The target is a BolA family transcriptional regulator from Bradyrhizobium.

Target sequence: MSRSPVSKDELERIALQEIRSFPGTERVVSIEVEFGPDPRPGTSDWKLHVVAQEGCDLARIQYAAKTTSDRLKRRYEILLN

Starting antibody Fv, numbered sequentially along each chain: VH: QVQLQESGPGLVKPSETLSLTCTVSGFSVSSYNWHWVRQAPGKGLEWLGVIRSSGRTFYNTPFTSRLTISVDTSKNQFSLKLSSVTAADTAVYYCARSILGGFDHWGQGTLVTVSS VL: EIVLTQSPDFQSVTPKEKVTITCRASQSVTDDLHWYQQKPDQSPKLLIKHAKTLESGIPSRFSGSGSGTDFTLTINSLEAEDAATYYCQQGALYSSTFGQGTKLEIK

Structure prediction before any mutation:
């Protein structure tokens, strides 16, 4: 199954939307994507970093972020410029 | 090549603040995620916290009230401050870089002893 | 907090034997699980990243497997210089944690 191409900015927006759909993610502010040093076509060589306000529910955010990351790595491939 | 070097006092008195600096060479400190990890004598590795390239920090839960990690881009350094230390804070302190969650570069470590 | 539990804590092994070290996560870390070797008085060294990928410069006798919660580091033909303590580490989002370590000694 081929993955859809996506830009970094699009992936960050999609990830934020998906993460916010989980309970306990009210204090999530933004998502930052880190690329690997040598991203190649067909790899999932990237990582989501979640930015959240103080007092957040880390356990629920970690669950949401991991679940979202797994889904997005199956569906998307980051566009290289 | 990326190289990391810890520096700071090796002896700190109880209740005072432990302060360490990691000097980065080979890459800009503002381009990566930077961590502090410690290891008490004879014990395992303990993650303390991270400062991300965005400037955001995250600390291991036991340290949230005592730990500050900061960056100085003009000196290409990042630093650790741990307040109100006790003997339990005696350890070798490492700075490290992460790429996609793995710590691919480590400093040599510096022993900090907390003693009267 | 994600807890990583390694097994065994200690193993004494004969050169050329196959060694298997396990790491179990208290919740899924997907493939964000990394393995390190630490020799006495040295910094940790990254061996395996993302569960299965051998870091550049690491001998091919080292391999990793697993995903989710159960992970394995294998040394296929142990050499004397592999006497060290091995740690797993999860690189998940807000916090990172290490397993408690596995010490390998040569008989």
């Amino acid at each position: 199954m081929s993955r859809s191409p996506v830009s970094k900015d699009e992936l960050e927006r999609i990830a934020l939307q998906e993460i916010r759909s989980f309970p306990g993610t009210e204090r999530v502010v933004s998502i930052e994507v880190e690329f690997g040093p040598d991203p190649r076509p067909g790899t999932s060589d990237w990582k989501l970093h979640v930015v959240a306000q103080e007092g957040c529910d880390l356990a629920r955010i970690q669950y949401a972020a991991k679940t979202t990351s797994d889904r997005l790595k199956r569906r998307y491939e980051i566009l290289l410029n | 090549q990326v190289q990391l070097q810890e520096s700071g006092p090796g002896l700190v008195k109880p209740s005072e603040t432990l302060s360490l600096t990691c000097t980065v060479s080979g890459f800009s400190v503002s381009s990566y995620n930077w961590h502090w990890v410690r290891q008490a004598p004879g014990k395992g590795l303990e993650w303390l916290g991270v400062i991300r390239s965005s400037g955001r920090t995250f600390y291991n839960t036991p340290f949230t009230s005592r730990l500050t990690i900061s960056v100085d881009t003009s000196k290409n350094q990042f630093s650790l401050k741990l307040s109100s230390v006790t003997a339990a804070d005696t350890a070798v302190y490492y700075c490290a870089r992460s790429i996609l969650g793995g710590f691919d570069h480590w400093g040599q470590g510096t022993l900090v002893t907390v003693s009267s | 907090e994600i807890v990583l539990t390694q097994s065994p804590d200690f193993q004494s092994v004969t050169p050329k034997e196959k060694v298997t070290i396990t790491c179990r996560a208290s919740q899924s870390v997907t493939d964000d699980l990394h393995w390190y070797q630490q020799k006495p008085d040295q910094s940790p060294k990254l061996l395996i990243k993302h569960a299965k990928t051998l870091e550049s410069g690491i001998p091919s006798r080292f391999s990793g497997s697993g995903s989710g919660t159960d992970f394995t580091l294998t040394i296929n033909s142990l050499e004397a210089e592999d006497a060290a303590t091995y740690y797993c580490q999860q690189g998940a989002l807000y916090s990172s944690t290490f397993g408690q370590g596995t010490k390998l000694e040569i008989k």

All structures and changes in binding here are predictions, not measurements.

The first variant is H:R52Y/L:A92I, where H: and L: mark the antibody's heavy and light chains and target residues go unprefixed. H:R52, in CDR-H2, rests against the target's H49, while L:A92, in CDR-L3, only grazes K47. According to the prediction, the variant binds about as well as the starting design, which remains the template, the best design so far.

The tyrosine lies against E32 and H49 and hydrogen bonds to the histidine, and the isoleucine reaches Q62. Nearby contacts reshuffle, with H:R56 letting go of V51, so gains and losses may cancel.

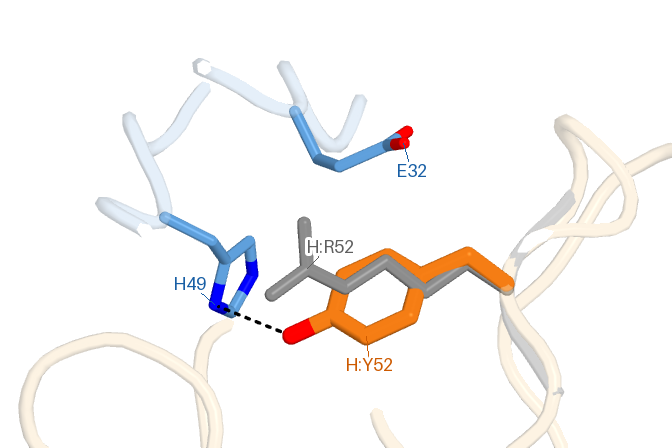
H:R52Y beside the target's E32 and H49, with the old binder laid onto the new pose, the old side chain gray, the new one orange and target residues blue. Dashes in these pictures mark polar contacts in a single prediction; the text follows the consensus of the predictions, so the two can differ.

Next comes H:N33F/H:G101S. In the template, H:N33 of CDR-H1 hydrogen bonds to E34, and H:G101 of CDR-H3 brushes K47. The variant is the stronger predicted binder and becomes the template.

The phenylalanine gives up the hydrogen bond but spans E34 and H49, both on target strands, while the serine hydrogen bonds to K47. H:I99 also picks up G36, and L:L93 picks up L58. The broad ring, the new polar contact or both could be responsible.

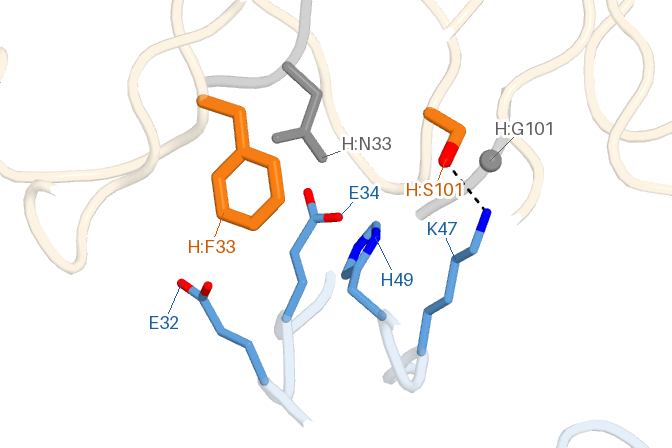
H:N33F/H:G101S with the target's E32, E34, K47 and H49.

H:F33V replaces that ring, which covers E34 and H49, with a small branched side chain. On this prediction, the swap would weaken binding, so phenylalanine stays. Valine still meets E34 but loses H49. This suggests that being hydrophobic is not enough here, and that the side chain needs the reach to cover both residues.

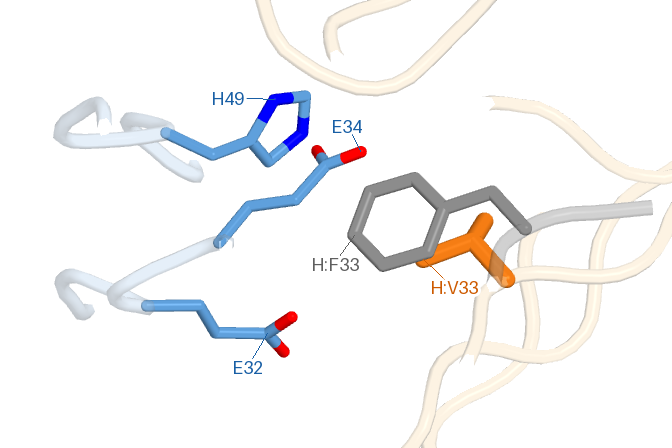
H:F33V with the target's E32, E34 and H49.

H:I99L/H:S101D changes two CDR-H3 residues. H:I99 sits against G36 and P37 in a target loop, and H:S101 hydrogen bonds to K47. The pair is expected to impair binding severely and is dropped.

The variant cannot be placed reliably on the target, so there are no new contacts to interpret. Leucine branches differently from isoleucine, and aspartate is costly to strip of water even near a lysine. Either might unsettle the fit.

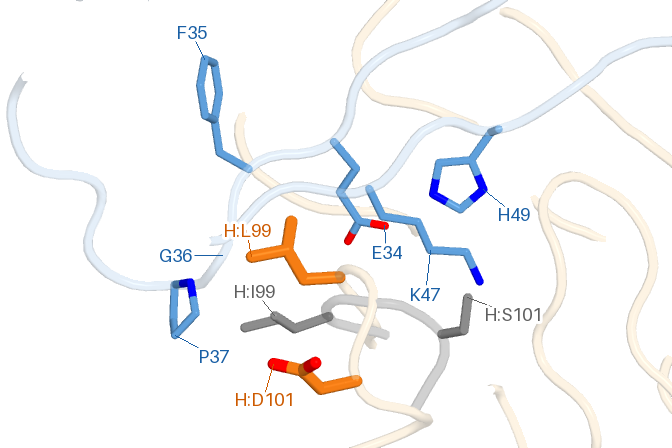
H:I99L/H:S101D laid onto the template's pose, with the target's E34 to P37, K47 and H49.

H:L100K/H:S101I alters the same loop. H:L100 hydrogen bonds to E34 through its backbone and nestles against E34, G36 and W46, while H:S101 holds K47. According to the prediction, this variant binds far worse than the template.

Again, no trustworthy pose emerges. Lysine puts a charge where a nonpolar side chain was tucked in, and isoleucine lacks the serine's hydroxyl. Both are plausible costs, but they cannot be separated.

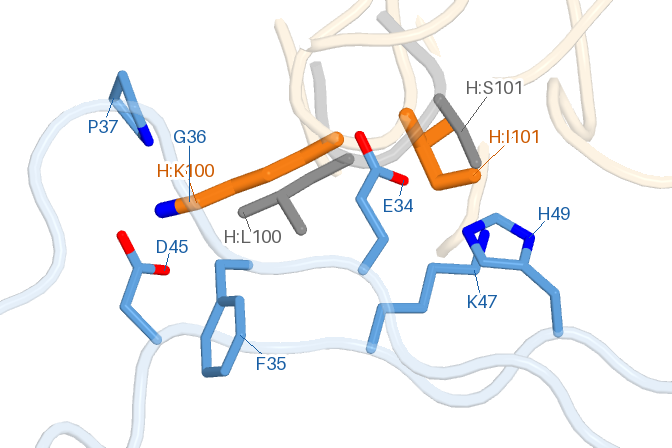
H:L100K/H:S101I laid onto the template's pose, with the target's E34 to P37, D45, K47 and H49.

The H:R52N variant is built from the same template, in which the arginine lies against E32 and H49 and forms a salt bridge with E32. As modelled, it is neither clearly stronger nor weaker, and arginine is kept.

Asparagine hydrogen bonds to E32. H:S54 loses its own bond to that glutamate, while L:Y94 gains one and also meets H49. E32 seems content with different polar partners, which may make the salt bridge dispensable.

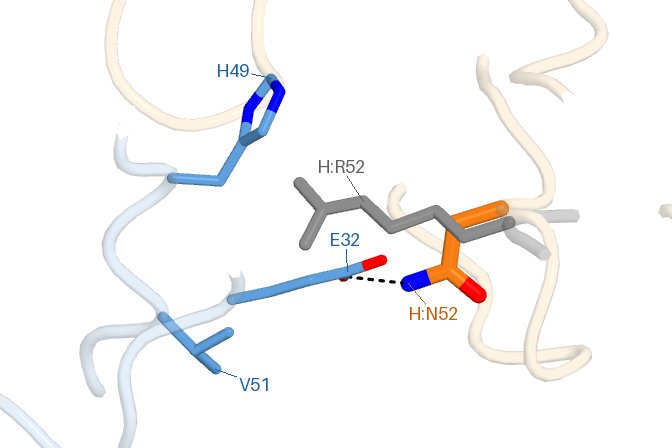
H:R52N with the target's E32, H49 and V51.

H:I99H/L:A92Y replaces the isoleucine on G36 and P37, along with an alanine that now skims Q62. On this prediction, the swaps would make binding weaker, and neither is kept.

The tyrosine leans on Q62 and hydrogen bonds to its backbone. However, histidine retains only G36, H:L100 slips off G36, and L:L93 leaves L58. The lost nonpolar packing may outweigh what the tyrosine adds.

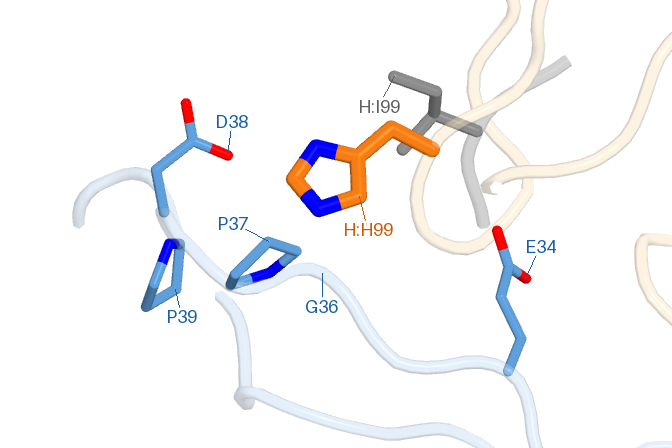
H:I99H with the target's E34 and G36 to P39.

H:I99P/L:S28R swaps the same isoleucine, with its hold on G36 and P37, together with a CDR-L1 serine whose backbone hydrogen bonds to Q62. The combination is predicted to impair binding greatly, so the template stands.

No dependable pose is available to explain why. Proline restricts the backbone and could bend CDR-H3 right beside H:L100, though the bulky, charged arginine may also contribute.

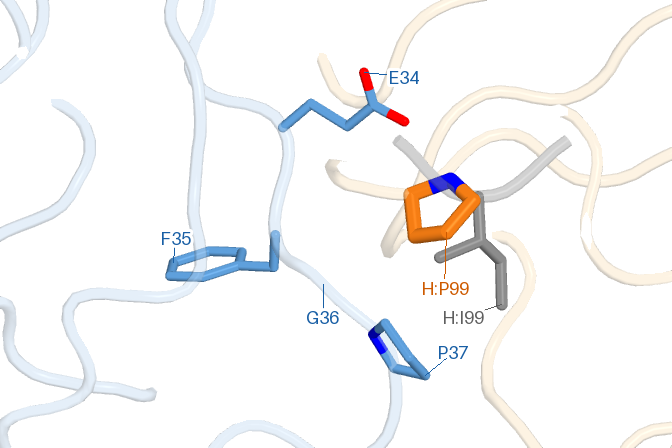
H:I99P with the target's E34, F35, G36 and P37.

L:Y94S shrinks a CDR-L3 tyrosine that, in the current template, makes only glancing contact with V50, V51 and A52. According to the prediction, the variant binds better, and it becomes the template.

Serine hydrogen bonds to the backbone of V50, although H:R56 loses a bond to the target's S30. The likely advantage is geometric: a hydroxyl on a short side chain can meet the strand's backbone where the large ring was doing little.

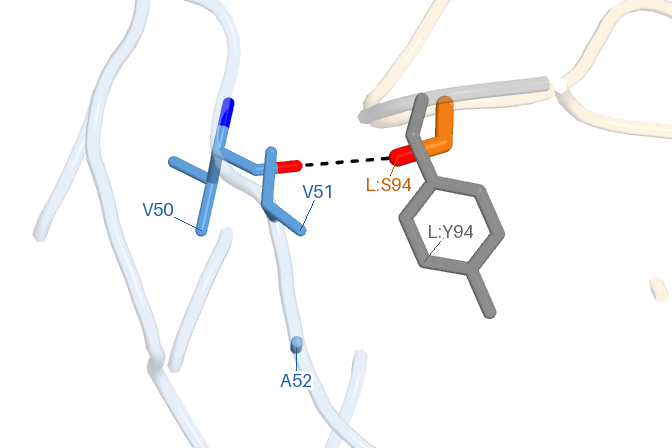
L:Y94S with the target's V50, V51 and A52.

L:T30L/L:G91S is built on that design. L:T30, in CDR-L1, just reaches K66, and the backbone of L:G91, in CDR-L3, hydrogen bonds to K47. The variant is computed to be the stronger binder, and both swaps carry forward.

Leucine settles against Q62 and K66 on the target's helix, whereas the serine loses the backbone bond and merely grazes K47. Packing along the carbon stems of glutamine and lysine is a plausible source of the gain, but neither swap is tested alone.

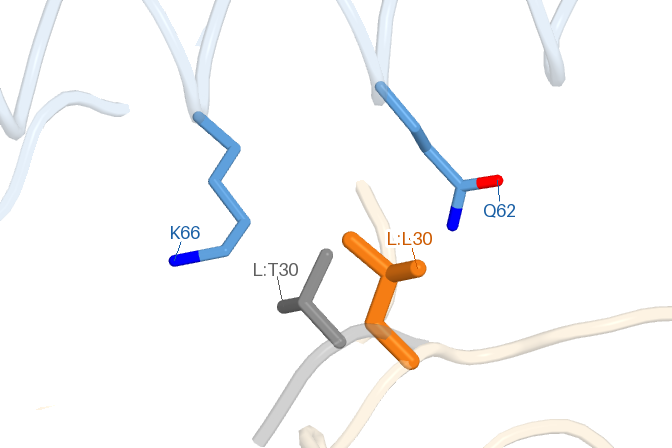
L:T30L with the target's Q62 and K66.

L:D32N removes the charge from a CDR-L1 aspartate that forms a salt bridge with K47. On this prediction, it would strengthen binding, so the variant takes over as the template.

Asparagine keeps hold of K47 through a hydrogen bond. A salt bridge must repay the cost of pulling charged groups away from water, and a neutral amide of similar shape may make the contact more cheaply.

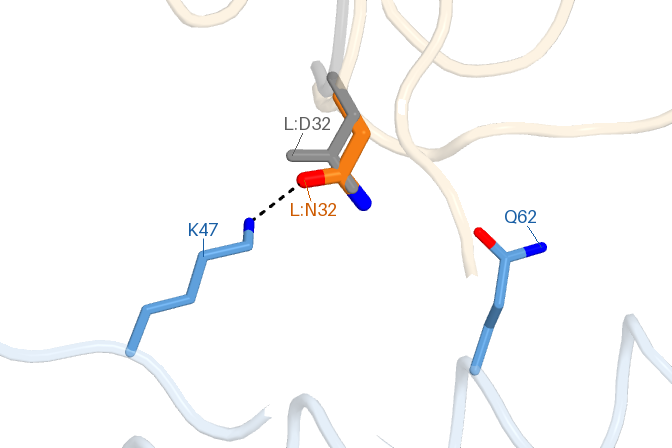
L:D32N with the target's K47 and Q62.

H:S98F/L:L33F introduces two aromatic rings. H:S98, in CDR-H3, lightly brushes E34, and L:L33, in CDR-L1, has no consistent contact with the target. The swaps are expected to impair binding sharply and are discarded.

Each phenylalanine touches the target as little as the residue it replaces, so the contacts do not explain the drop. The extra bulk may distort the antibody's own loops.

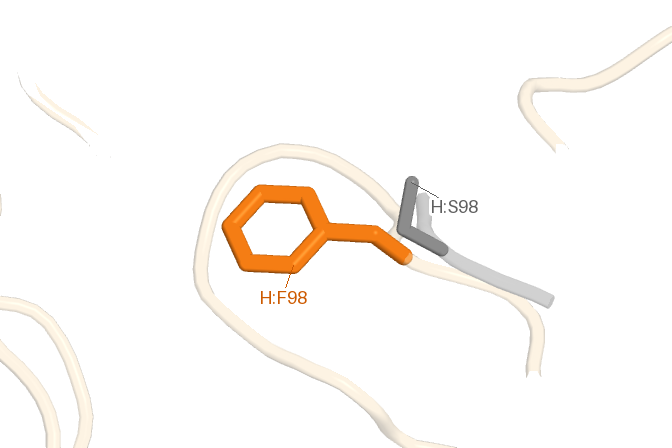
H:S98F, with no target residue near enough to draw.

H:S98I/L:A92W enlarges two small residues that sit at the edge of contact with E34 and Q62, respectively. According to the prediction, this variant binds much worse than the template.

Isoleucine still only grazes E34, while tryptophan lies against Q62. Elsewhere, H:Y32 gains F35 and H:I99 gains a backbone bond to E34, but packing is lost between H:L100 and E34, L:I2 and L58, and L:L30 and K66. The larger side chains may be nudging both chains out of a better fit.

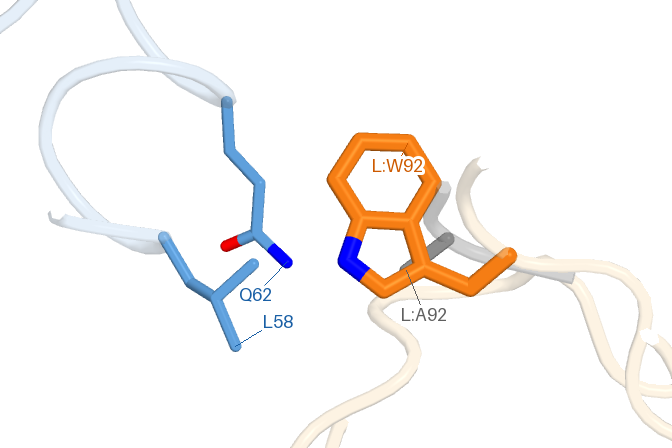
L:A92W with the target's L58 and Q62.

The H:F58L/H:S98P variant comes from the same template, where H:F58 of CDR-H2 presses on V51 and H:S98 skims E34. It is the weaker predicted binder and is set aside.

Leucine makes no lasting target contact, H:R56 also loses V51, and proline stays at the margin of E34. CDR-L3 gains contacts with K47, V50 and I61, apparently without making up the difference. Uncovering V51 could explain the loss, as could stiffening CDR-H3.

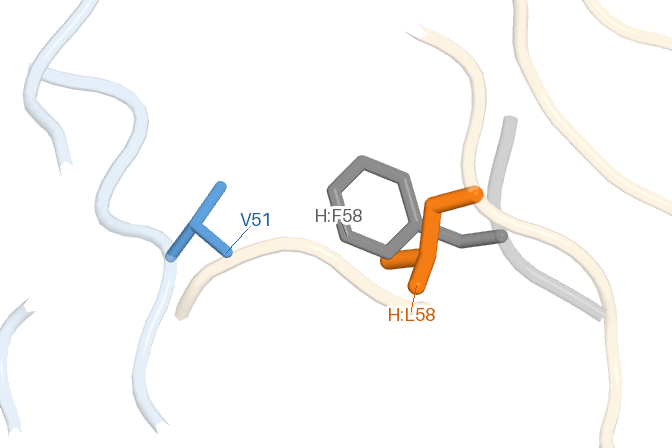
H:F58L with the target's V51.

L:V29I adds one carbon to a CDR-L1 valine in faint contact with Q62. On this prediction, it would leave binding about the same, so valine stays. Isoleucine's contact with Q62 is just as faint, suggesting that the added carbon finds nothing useful to do.

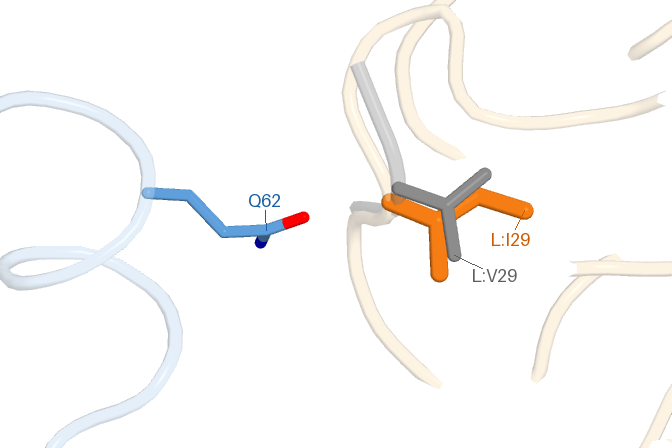
L:V29I with the target's Q62.

The best design overall therefore carries H:N33F/H:G101S and L:T30L/L:D32N/L:G91S/L:Y94S. It is predicted to bind far better than the starting antibody, and its interface is modelled with confidence.

Final sequence: VH: QVQLQESGPGLVKPSETLSLTCTVSGFSVSSYFWHWVRQAPGKGLEWLGVIRSSGRTFYNTPFTSRLTISVDTSKNQFSLKLSSVTAADTAVYYCARSILSGFDHWGQGTLVTVSS VL: EIVLTQSPDFQSVTPKEKVTITCRASQSVLDNLHWYQQKPDQSPKLLIKHAKTLESGIPSRFSGSGSGTDFTLTINSLEAEDAATYYCQQSALSSSTFGQGTKLEIK

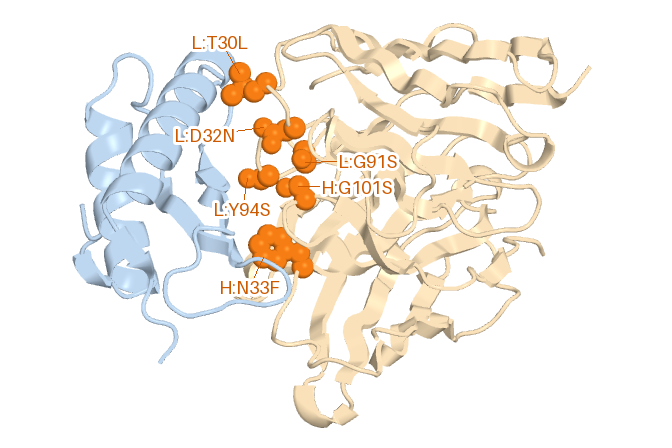
The whole final complex, with the target pale blue, the binder pale orange and side chains that differ from the start as orange spheres.

On the heavy chain, the predictions favor nonpolar cover for the target's strands and adjoining loop. That means a broad ring at H:33 across E34 and H49, H:F58 alongside H:R56 on V51, H:I99 on G36 and P37, and H:L100 against E34, G36 and W46. H:R52 and H:S54 give E32 polar partners, and asparagine serves about equally at H:52. Serine is retained at H:101, though its bond to K47 is not among the final design's main contacts.

On the light chain, they favor compact, neutral hydrogen bonders: serine at L:94 for the V50 backbone, and asparagine over aspartate at L:32 for K47. The helix is held by a leucine at L:30 across Q62 and K66, the backbone of L:S28 on Q62, and L:I2, L:Q27 and L:L93 around L58.

The predictions argue against shrinking H:F33 and, less directly, against trimming H:F58 or putting large rings at L:92. They also favor leaving H:S98, H:I99 and H:L100 alone. Those three are only ever changed alongside another swap, but every variant that alters one is predicted to bind worse.